# A helical minibinder against a DUF3243 protein

The target was a DUF3243 domain-containing protein from Bacillaceae.

Target sequence: MKEMDRKTIQEKLENFNEFKSYLSSKIEVGKNLGMDKEQLAKSAEKVAGYLANNAEPQNREEALLQELWKVGNEEERHKLAHMLVKLAN

Starting binder: MSNKKNSILRSLLKFLYPYAELLEIVIITISALKKKNGGKEVSDEAKDLAIEKGAKKLFETDKEPEEIAEEVLKEVIKELA

This is the structural model for those sequences.
């Protein structure tokens, strides 16, 4: 997997609403092709699983977030992501 | 924005960015499968395989989503043949 560099991360942080719109559009296209909520959640679970197993945390805050992600269910993970989005705004 | 707030947002983007890339891979794969089947709905089994194989290749290679989707498509067809 390609690692995002610092400039790319800064750009996405500055345009996070645009990124959210991009992600929403991918979810909508997937639904139009017959992906249901279970398959969208399975996609998120696979990403989270690979990140939890293959990503080394850079600091204590990142390590804590990874552990919270691992113990949460799908609803808890979605709520955590929403809280982090609010913090960015 | 503080370094701690930036670090939390970096972790969120580390998840959301590959999630968007995986969805792109799966969309391309399912669209190609649907076209191959004359527009018929793609089975849940095929969609689940596309997700599993797409995620594996996304995280194990540096390939672009389009190239990964081509490989996943071939593997799904072969596995379900």
């Amino acid at each position: 997997m390609k690692e995002m560099d610092r400039k790319t991360i800064q750009e996405k942080l500055e345009n996070f609403n645009e990124f959210k719109s991009y992600l929403s559009s991918k979810i909508e296209v997937g639904k139009n092709l017959g992906m249901d909520k279970e398959q969208l959640a399975k996609s998120a679970e696979k990403v989270a699983g690979y990140l939890a197993n293959n990503a080394e945390p850079q600091n204590r805050e990142e390590a804590l977030l990874q552990e919270l992600w691992k113990v949460g269910n799908e609803e808890e993970r979605h709520k955590l992501a929403h809280m982090l989005v609010k913090l960015a705004n | 924005m503080s370094n701690k707030k930036n670090s939390i947002l970096r972790s969120l983007l580390k998840f959301l960015y590959p999630y968007a890339e995986l969805l792109e891979i799966v969309i391309i794969t399912i669209s190609a499968l649907k076209k191959k089947n004359g527009g018929k709905e793609v089975s849940d089994e095929a969609k689940d395989l596309a997700i599993e194989k797409g995620a594996k290749k996304l995280f194990e290679t540096d390939k672009e989503p389009e190239e990964i989707a081509e490989e996943v498509l071939k593997e799904v067809i072969k596995e379900l043949a």

The 81-residue starting design lay against the target mainly through its first helix. Its Leu13, Phe15 and Tyr19 met a largely hydrophobic surface that included target Phe16, Phe19, Leu23 and Val47, and its Ile27 reached target Val29 and Leu33. The second helix added polar contacts with target Gln39 and Lys42. All structures and outcomes described here were predicted by computation, and none was tested experimentally.

## Trial 1: p.Met1Gln, p.Asn6Ser, p.Tyr19Phe

Were the binder to take on these replacements, the predicted result would be essentially unchanged binding. Positions 1 and 6 had little hold on the target before or after. Without the tyrosine hydroxyl, binder Phe19 lost the hydrogen bond to the backbone of target Leu40, but its ring stayed against target Leu23, Ser43 and Ala44. The hydroxyl appeared dispensable. The starting design was retained.

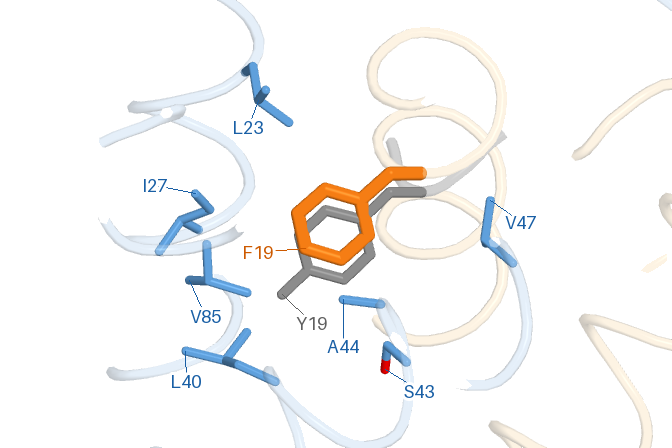
Binder p.Tyr19Phe near target Leu23, Leu40, Ser43 and Ala44, with the old side chain gray, the new one orange and target residues blue. These views use one predicted model apiece and draw its polar contacts as dashes; the description keeps to bonds found in a majority of the models.

## Trial 2: p.Leu12Ile, p.Ala20Met, p.Ile27Leu

When these replacements were tried, modelled binding dropped. Binder Leu12 had rested on target Leu84, whereas Ile12, which branches closer to the backbone, found no steady partner. Binder Met20 added contact with target Leu23, and Leu27 kept the partners of Ile27. Lost packing at position 12 was one plausible cause, and the variant was set aside.

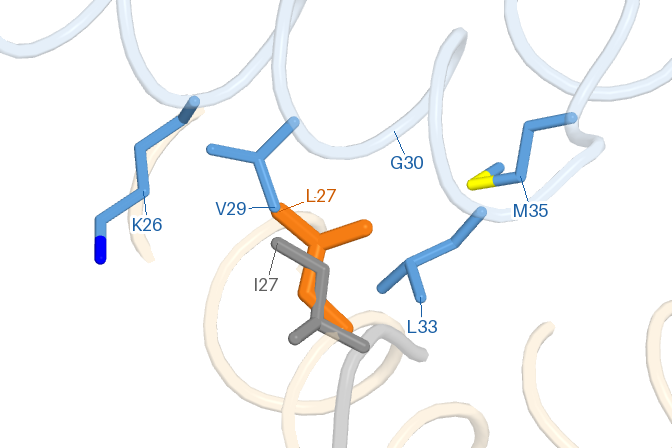
Binder p.Ile27Leu beside target Lys26, Val29, Gly30 and Leu33.

## Trial 3: p.Phe15Tyr, p.Lys47Phe, p.Leu58Ala

This variant seemed, in the model, to bind far less strongly than the best design so far. The pose shifted, and binder Tyr15 met target Glu62 instead of the pocket around Ala44, Val47, Ala48 and Leu51, which probably offered a hydroxyl little compensation for burial. Binder Phe47 could not reproduce the lysine's hydrogen bond to the backbone of target Gly34. Position 58 made no steady contact either way. Nothing was kept.

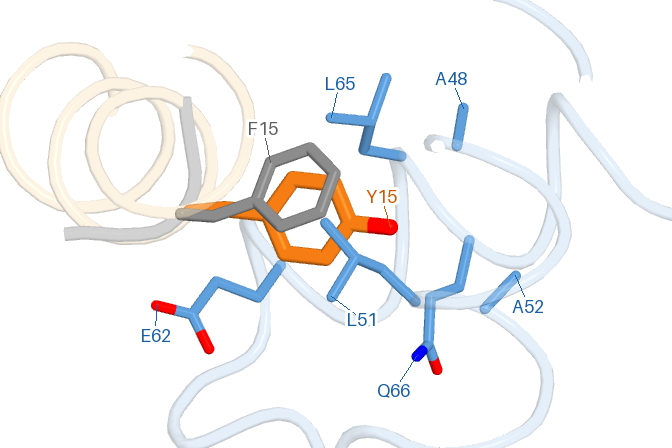
Binder p.Phe15Tyr, with the old binder laid onto the new pose, near target Ala48, Leu51 and Glu62.

## Trial 4: p.Leu12His, p.Ile30Ala, p.Asp44Glu

With these replacements, the binder's predicted binding ranked far below that of the best design so far. The more polar His12 left target Leu84, the short Ala30 no longer reached target Met35, and the longer Glu44 lost the hydrogen bond to target Gln39. The pose also moved. Any of these losses could have contributed, and the variant was dropped.

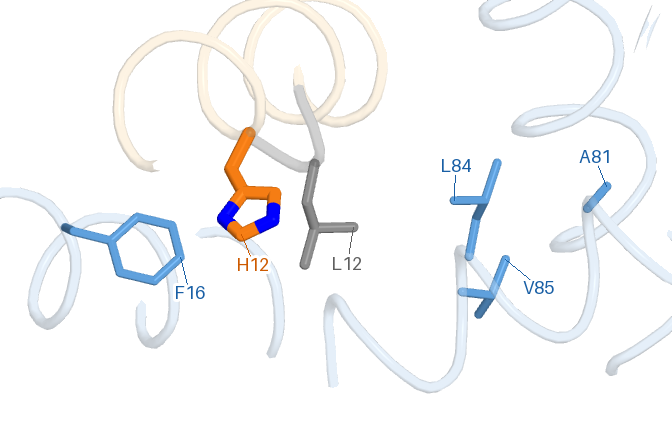
Binder p.Leu12His near target Phe16, Leu84 and Val85.

## Trial 5: p.Leu13Ile, p.Leu23Ile, p.Phe59Gln

This variant's computed affinity stayed about level with the best design so far. Binder Ile13 kept only target Phe16, losing Lys12, Leu13 and Phe19, and Ile23 kept target Lys26 but lost Ile27. Binder Gln59 retained only target Tyr50 from the phenylalanine's broad footprint. The contacts did not explain why so much thinning was tolerated. The starting design remained in place.

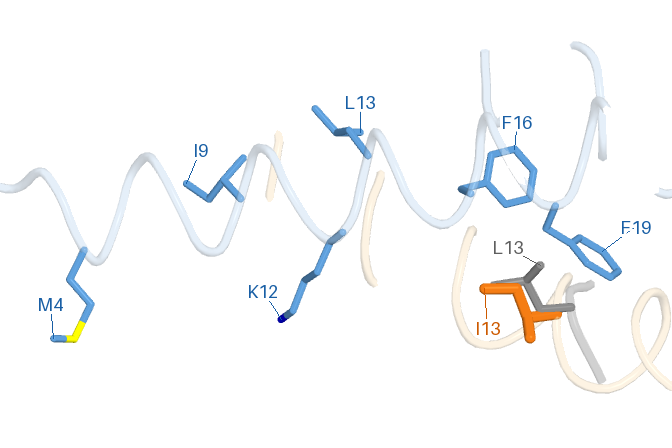
Binder p.Leu13Ile near target Lys12, Leu13, Phe16 and Phe19.

## Trial 6: p.Glu41Gln, p.Asp48Thr, p.Glu64Gln

If these replacements were applied, binding was expected to stay flat. Binder Thr48 and Gln64 gave up salt bridges to target Lys42 and Lys2, respectively, while position 41 still only grazed the target. These ion pairs probably contributed little, as is common where water competes for the charges. The replacements were not carried forward.

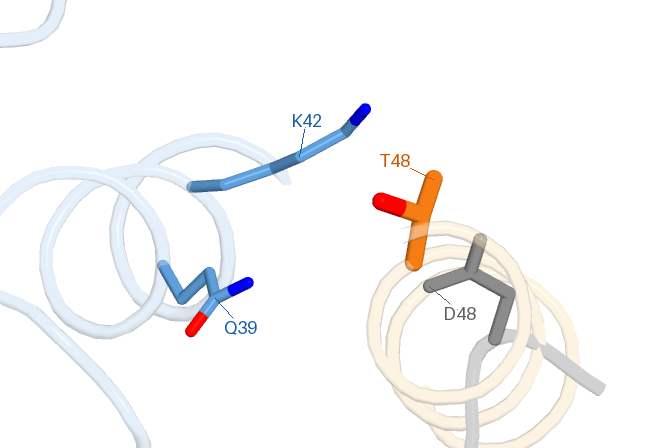
Binder p.Asp48Thr beside target Gln39 and Lys42.

## Trial 7: p.Met1Gln, p.Ser11Gly, p.Leu16Glu

Giving the binder these replacements brought a large improvement in predicted binding. Binder Ser11 had leaned on target Glu62; Gly11 instead made a backbone hydrogen bond to target Asn59. Binder Glu16 kept target Phe19 and added Leu23, although a carboxylate is an unusual partner for either, and Gln1 made no steady contact. Elsewhere, binder Asn6 gained a hydrogen bond to target Lys20, and binder Leu9 reached target Leu87.

Removing the side chain at position 11 may have let the helix settle closer, but no replacement was isolated. This variant became the best design so far.

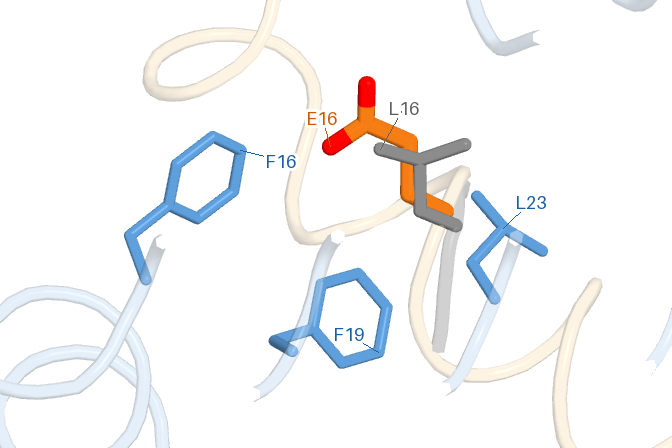
Binder p.Leu16Glu near target Phe16, Phe19 and Leu23.

## Trial 8: p.Lys14Arg, p.Glu16Leu, p.Tyr19Phe

Trying these replacements raised modelled binding. Binder Lys14 had touched target Ile9 and Glu62; Arg14 kept both, formed a salt bridge with Glu62 and hydrogen-bonded to target Gln58, as its broad guanidinium group allows. Binder Leu16 restored a hydrophobic side chain against target Phe19 and Leu23, suggesting that the glutamate had not been essential. Binder Phe19 again gave up the bond to target Leu40. The credit could not be divided, and all three were carried forward in the new best design so far.

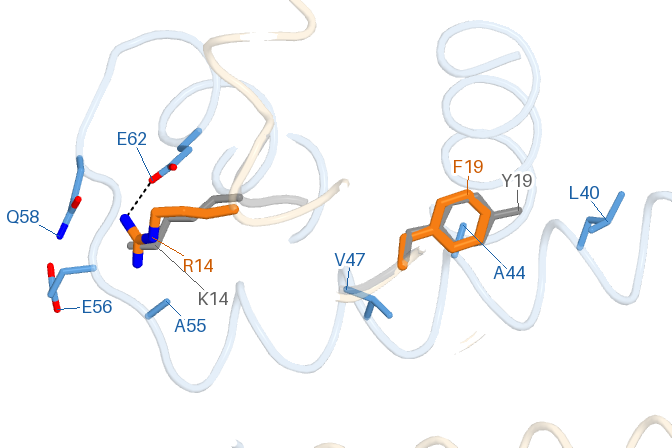
Binder p.Tyr19Phe and p.Lys14Arg with target Leu40, Ala44, Gln58 and Glu62.

## Trial 9: p.Leu9Glu, p.Ala20Pro, p.Lys47Tyr

The variant appeared, by prediction, to bind much more weakly than the best design so far. It adopted a different pose, in which binder Glu9 lost the leucine's packing on target Phe16, Lys20 and Leu87. Binder Tyr47 left target Gly34 and Gln39 for Lys42, Ser43 and Lys46. Binder Pro20 still touched the target, but proline lacks an amide hydrogen and may have strained the helix. The variant was discarded.

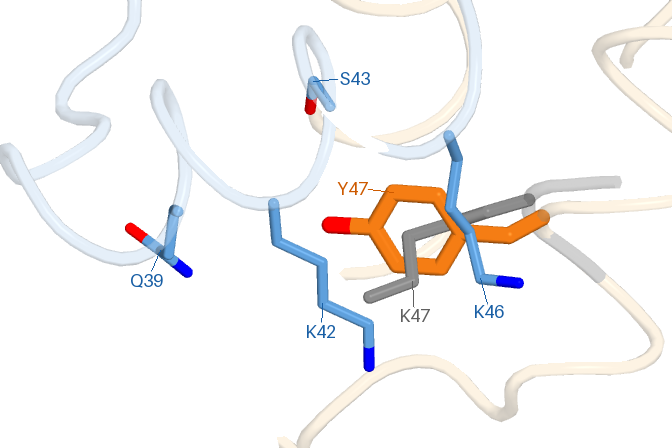
Binder p.Lys47Tyr, with the old binder laid onto the new pose, near target Gln39, Lys42, Ser43 and Lys46.

## Trial 10: p.Lys5Tyr, p.Phe19Met, p.Leu23Asn

Carrying these replacements, the design ranked far below the best design so far as a predicted binder. Binder Tyr5 lost target Leu87, and Met19 exchanged target Leu23 and Ser43 for Val47. Binder Asn23 merely brushed the surface where leucine had packed against target Lys26 and Ile27. A small polar amide probably suited this hydrophobic stretch poorly. None was retained.

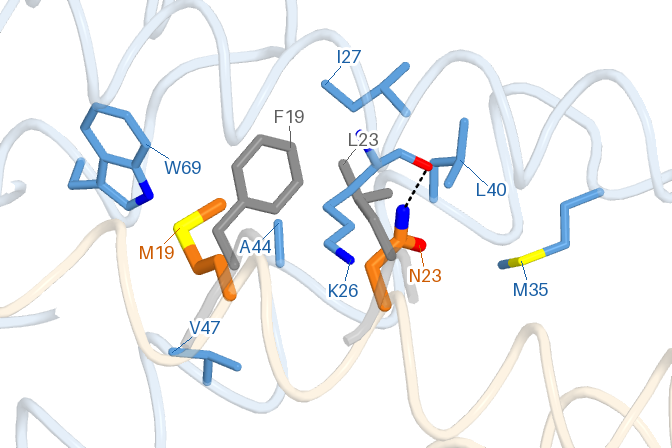
Binder p.Phe19Met and p.Leu23Asn near target Lys26, Ile27, Ala44 and Val47.

## Trial 11: p.Arg10Leu, p.Ile27Trp, p.Glu60Val

Predicted affinity sank far below that of the best design so far. Binder Leu10 still packed on target Leu13 and Phe16 but could not donate the arginine's hydrogen bond to the Leu13 backbone. Binder Trp27 kept target Val29 and Leu33 yet lost Lys26 and Gly30, perhaps because the indole was too bulky to nestle over the glycine. Position 60 had scarcely touched the target. The variant was set aside.

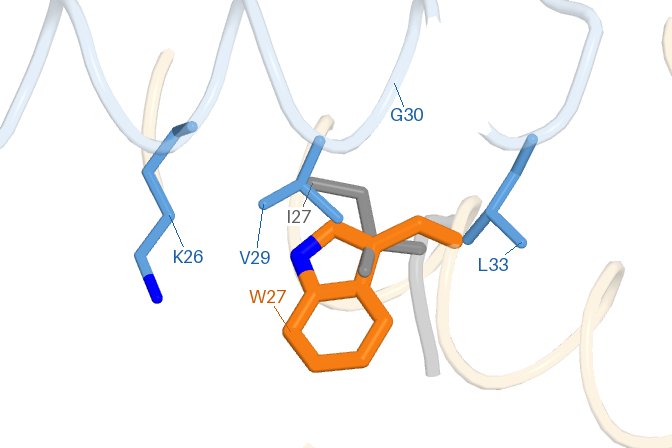
Binder p.Ile27Trp beside target Lys26, Val29, Gly30 and Leu33.

## Trial 12: p.Leu9Asn, p.Phe19Tyr, p.Ile27Pro

If these replacements were made, binding was expected to go down steeply. Binder Asn9 held only target Phe16, and binder Lys5, Asn6 and Arg10 also lost interactions. Binder Pro27 lost target Lys26 and Val29 and risked distorting its helix. Binder Tyr19 regained the bond to target Leu40; since tyrosine had been tolerated earlier, the other replacements were likelier causes. Nothing was carried forward.

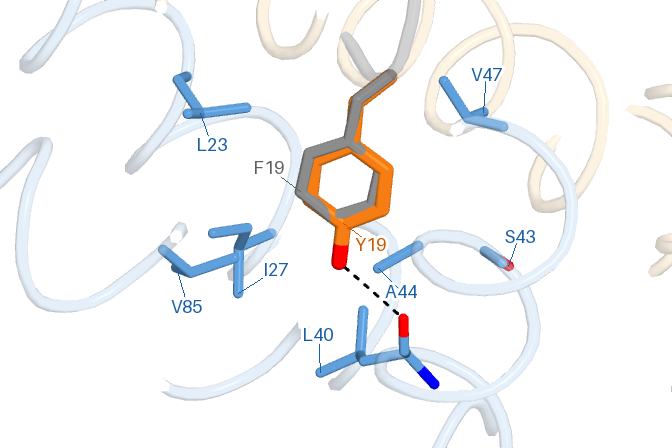
Binder p.Phe19Tyr among target Leu23, Leu40, Ala44 and Val85.

## Trial 13: p.Ile8Ala, p.Gly11Tyr, p.Arg14Gln

For a binder taking on these replacements, the computed result was a large loss of binding. Binder Tyr11 reached target Leu65 and Gln66 but lost the backbone bond to target Asn59, consistent with there being little room for a ring. Neutral Gln14 gave up the polar interactions with target Gln58 and Glu62, while Ala8 lost only glancing contacts. The variant was not kept.

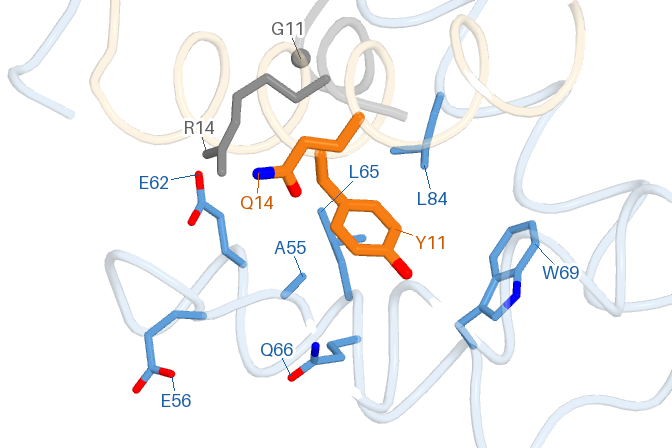
Binder p.Arg14Gln and p.Gly11Tyr near target Glu62, Leu65 and Gln66.

## Trial 14: p.Arg10Asp, p.Phe19Tyr, p.Glu60Asp

On trying these replacements, modelled binding fell sharply. Binder Asp10, short and negatively charged, lost both the packing on target Leu13 and Phe16 and the hydrogen bond to the Leu13 backbone. Binder Tyr19 again bonded to target Leu40, and Asp60 remained marginal. Position 10 was thus the likeliest cause, and the best design so far stood.

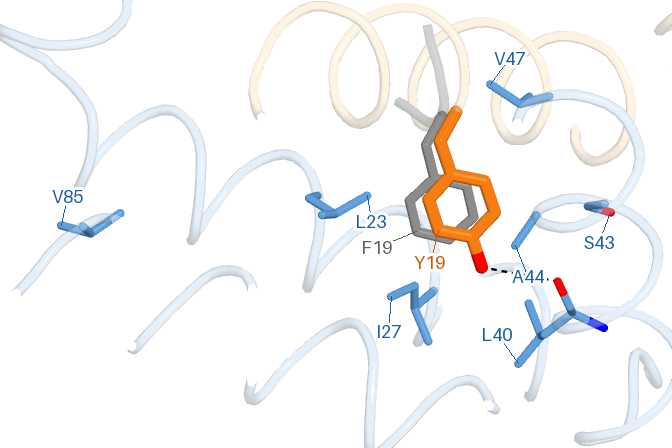
Binder p.Phe19Tyr near target Leu40, Ser43, Ala44 and Val47.

## Trial 15: p.Leu9Thr, p.Phe15Met, p.Glu64Ala

This variant seemed to bind far less strongly than the best design so far, according to the model. Binder Thr9 kept only target Phe16. Binder Met15 touched target Leu65 instead of filling the phenylalanine's pocket, suggesting that hydrophobicity without the right shape was insufficient. Binder Ala64 lost the salt bridge to target Lys2, a loss tolerated before. The replacements were dropped.

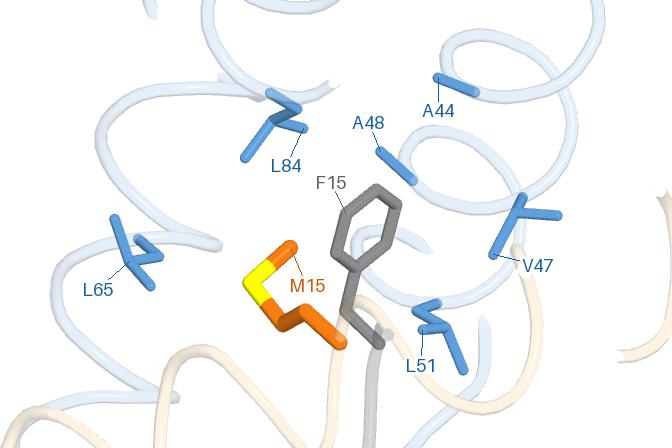
Binder p.Phe15Met near target Val47, Ala48, Leu51 and Leu65.

## Trial 16: p.Asn6Thr, p.Ile8Leu, p.Asp62Asn

With these replacements, predicted binding ranked alongside that of the best design so far. Binder Thr6 preserved the hydrogen bond to target Lys20 and added packing on target Phe16, while Leu8 stayed peripheral. Binder Asn62 kept the bond to the backbone of target Lys2, which apparently needed no negative charge. The existing design was retained.

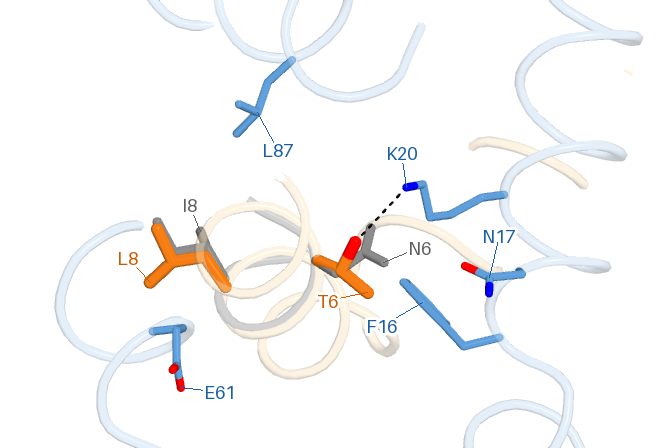
Binder p.Asn6Thr and p.Ile8Leu near target Phe16, Lys20, Glu61 and Leu87.

## Trial 17: p.Ala20Ile, p.Lys47Arg, p.Asp62Gln

The variant's computed affinity fell well below that of the best design so far, a large loss. Binder Ile20 added target Leu23, and Arg47 kept the bond to target Gly34 while adding one to Gln39. Binder Gln62 lost its bond to target Lys2. These local changes explained the result poorly, though binder Lys5, Asn6 and Leu9 also lost contacts, perhaps because extra bulk at position 20 displaced the helix. The variant was discarded.

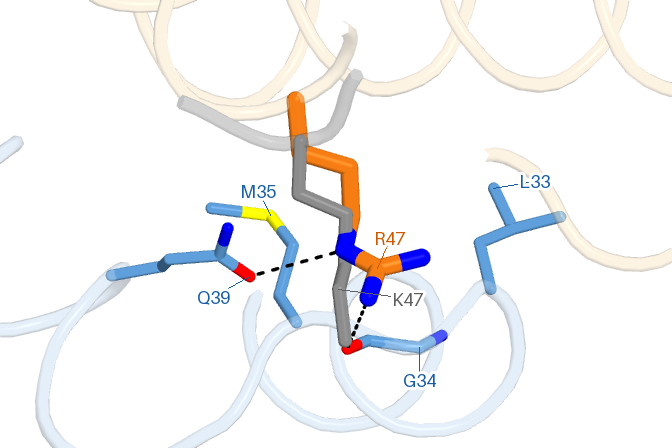
Binder p.Lys47Arg beside target Gly34, Met35 and Gln39.

## Trial 18: p.Ser31Thr, p.Ile51Leu, p.Glu52Trp

If these replacements were applied, binding was predicted to go down. Binder Leu51 lost target Met35 and Gln39 while gaining Lys46, and Trp52 traded a salt bridge with target Lys46 for packing. Binder Thr31, like the serine, only skimmed target Leu33. The second helix may have fitted less well, and the variant was not kept.

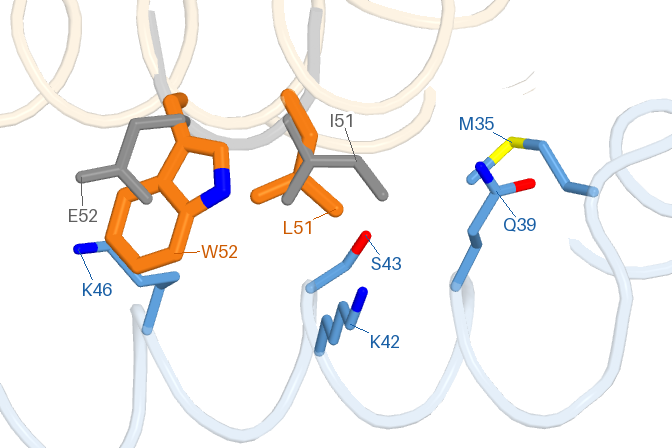
Binder p.Ile51Leu and p.Glu52Trp near target Met35, Gln39 and Lys46.

## The final design

The best design overall came from trial 8 and differed from the start by p.Met1Gln, p.Ser11Gly, p.Lys14Arg and p.Tyr19Phe. It was predicted to bind far better than the starting design, and its interface was modelled with confidence.

Final binder: QSNKKNSILRGLLRFLYPFAELLEIVIITISALKKKNGGKEVSDEAKDLAIEKGAKKLFETDKEPEEIAEEVLKEVIKELA

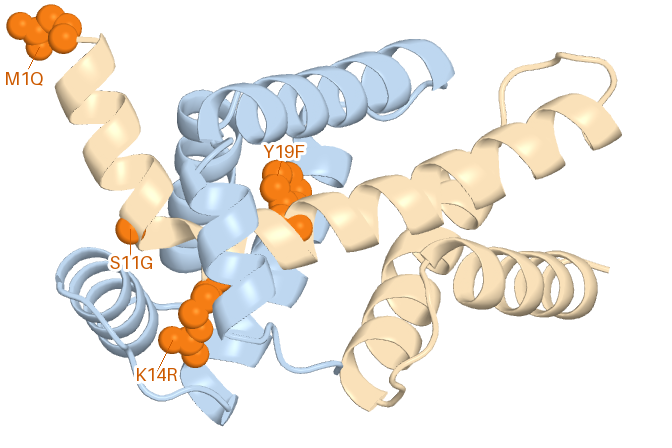
The final complex, with the target pale blue, the binder pale orange and side chains that differ from the start as orange spheres.

## What the target wants from a binder

Because replacements came in groups, preferences at single positions remained inferences. The predictions favored a continuous hydrophobic face on the binder's first helix: leucine at 9 and 12, phenylalanine at 15 against target Ala44, Val47, Ala48 and Leu51, phenylalanine or tyrosine at 19, and leucine or isoleucine at 13 and 23. Isoleucine at 27 covered target Val29 and Gly30. Small residues were favored at binder positions 11 and 20, with glycine at 11 bonding to target Asn59.

The favored polar anchors were binder Arg10, bonding to the backbone of target Leu13, and Arg14, engaging target Gln58 and Glu62. On the second helix, Lys47 and Ile51 suited the region from target Gly34 to Gln39, whereas the salt bridges from binder positions 48 and 64 appeared dispensable.

The predictions argued against polar residues at binder positions 9, 12 and 23, tyrosine or methionine at 15, rings at 11 or 47, tryptophan at 27, loss of either arginine, and proline within the first helix.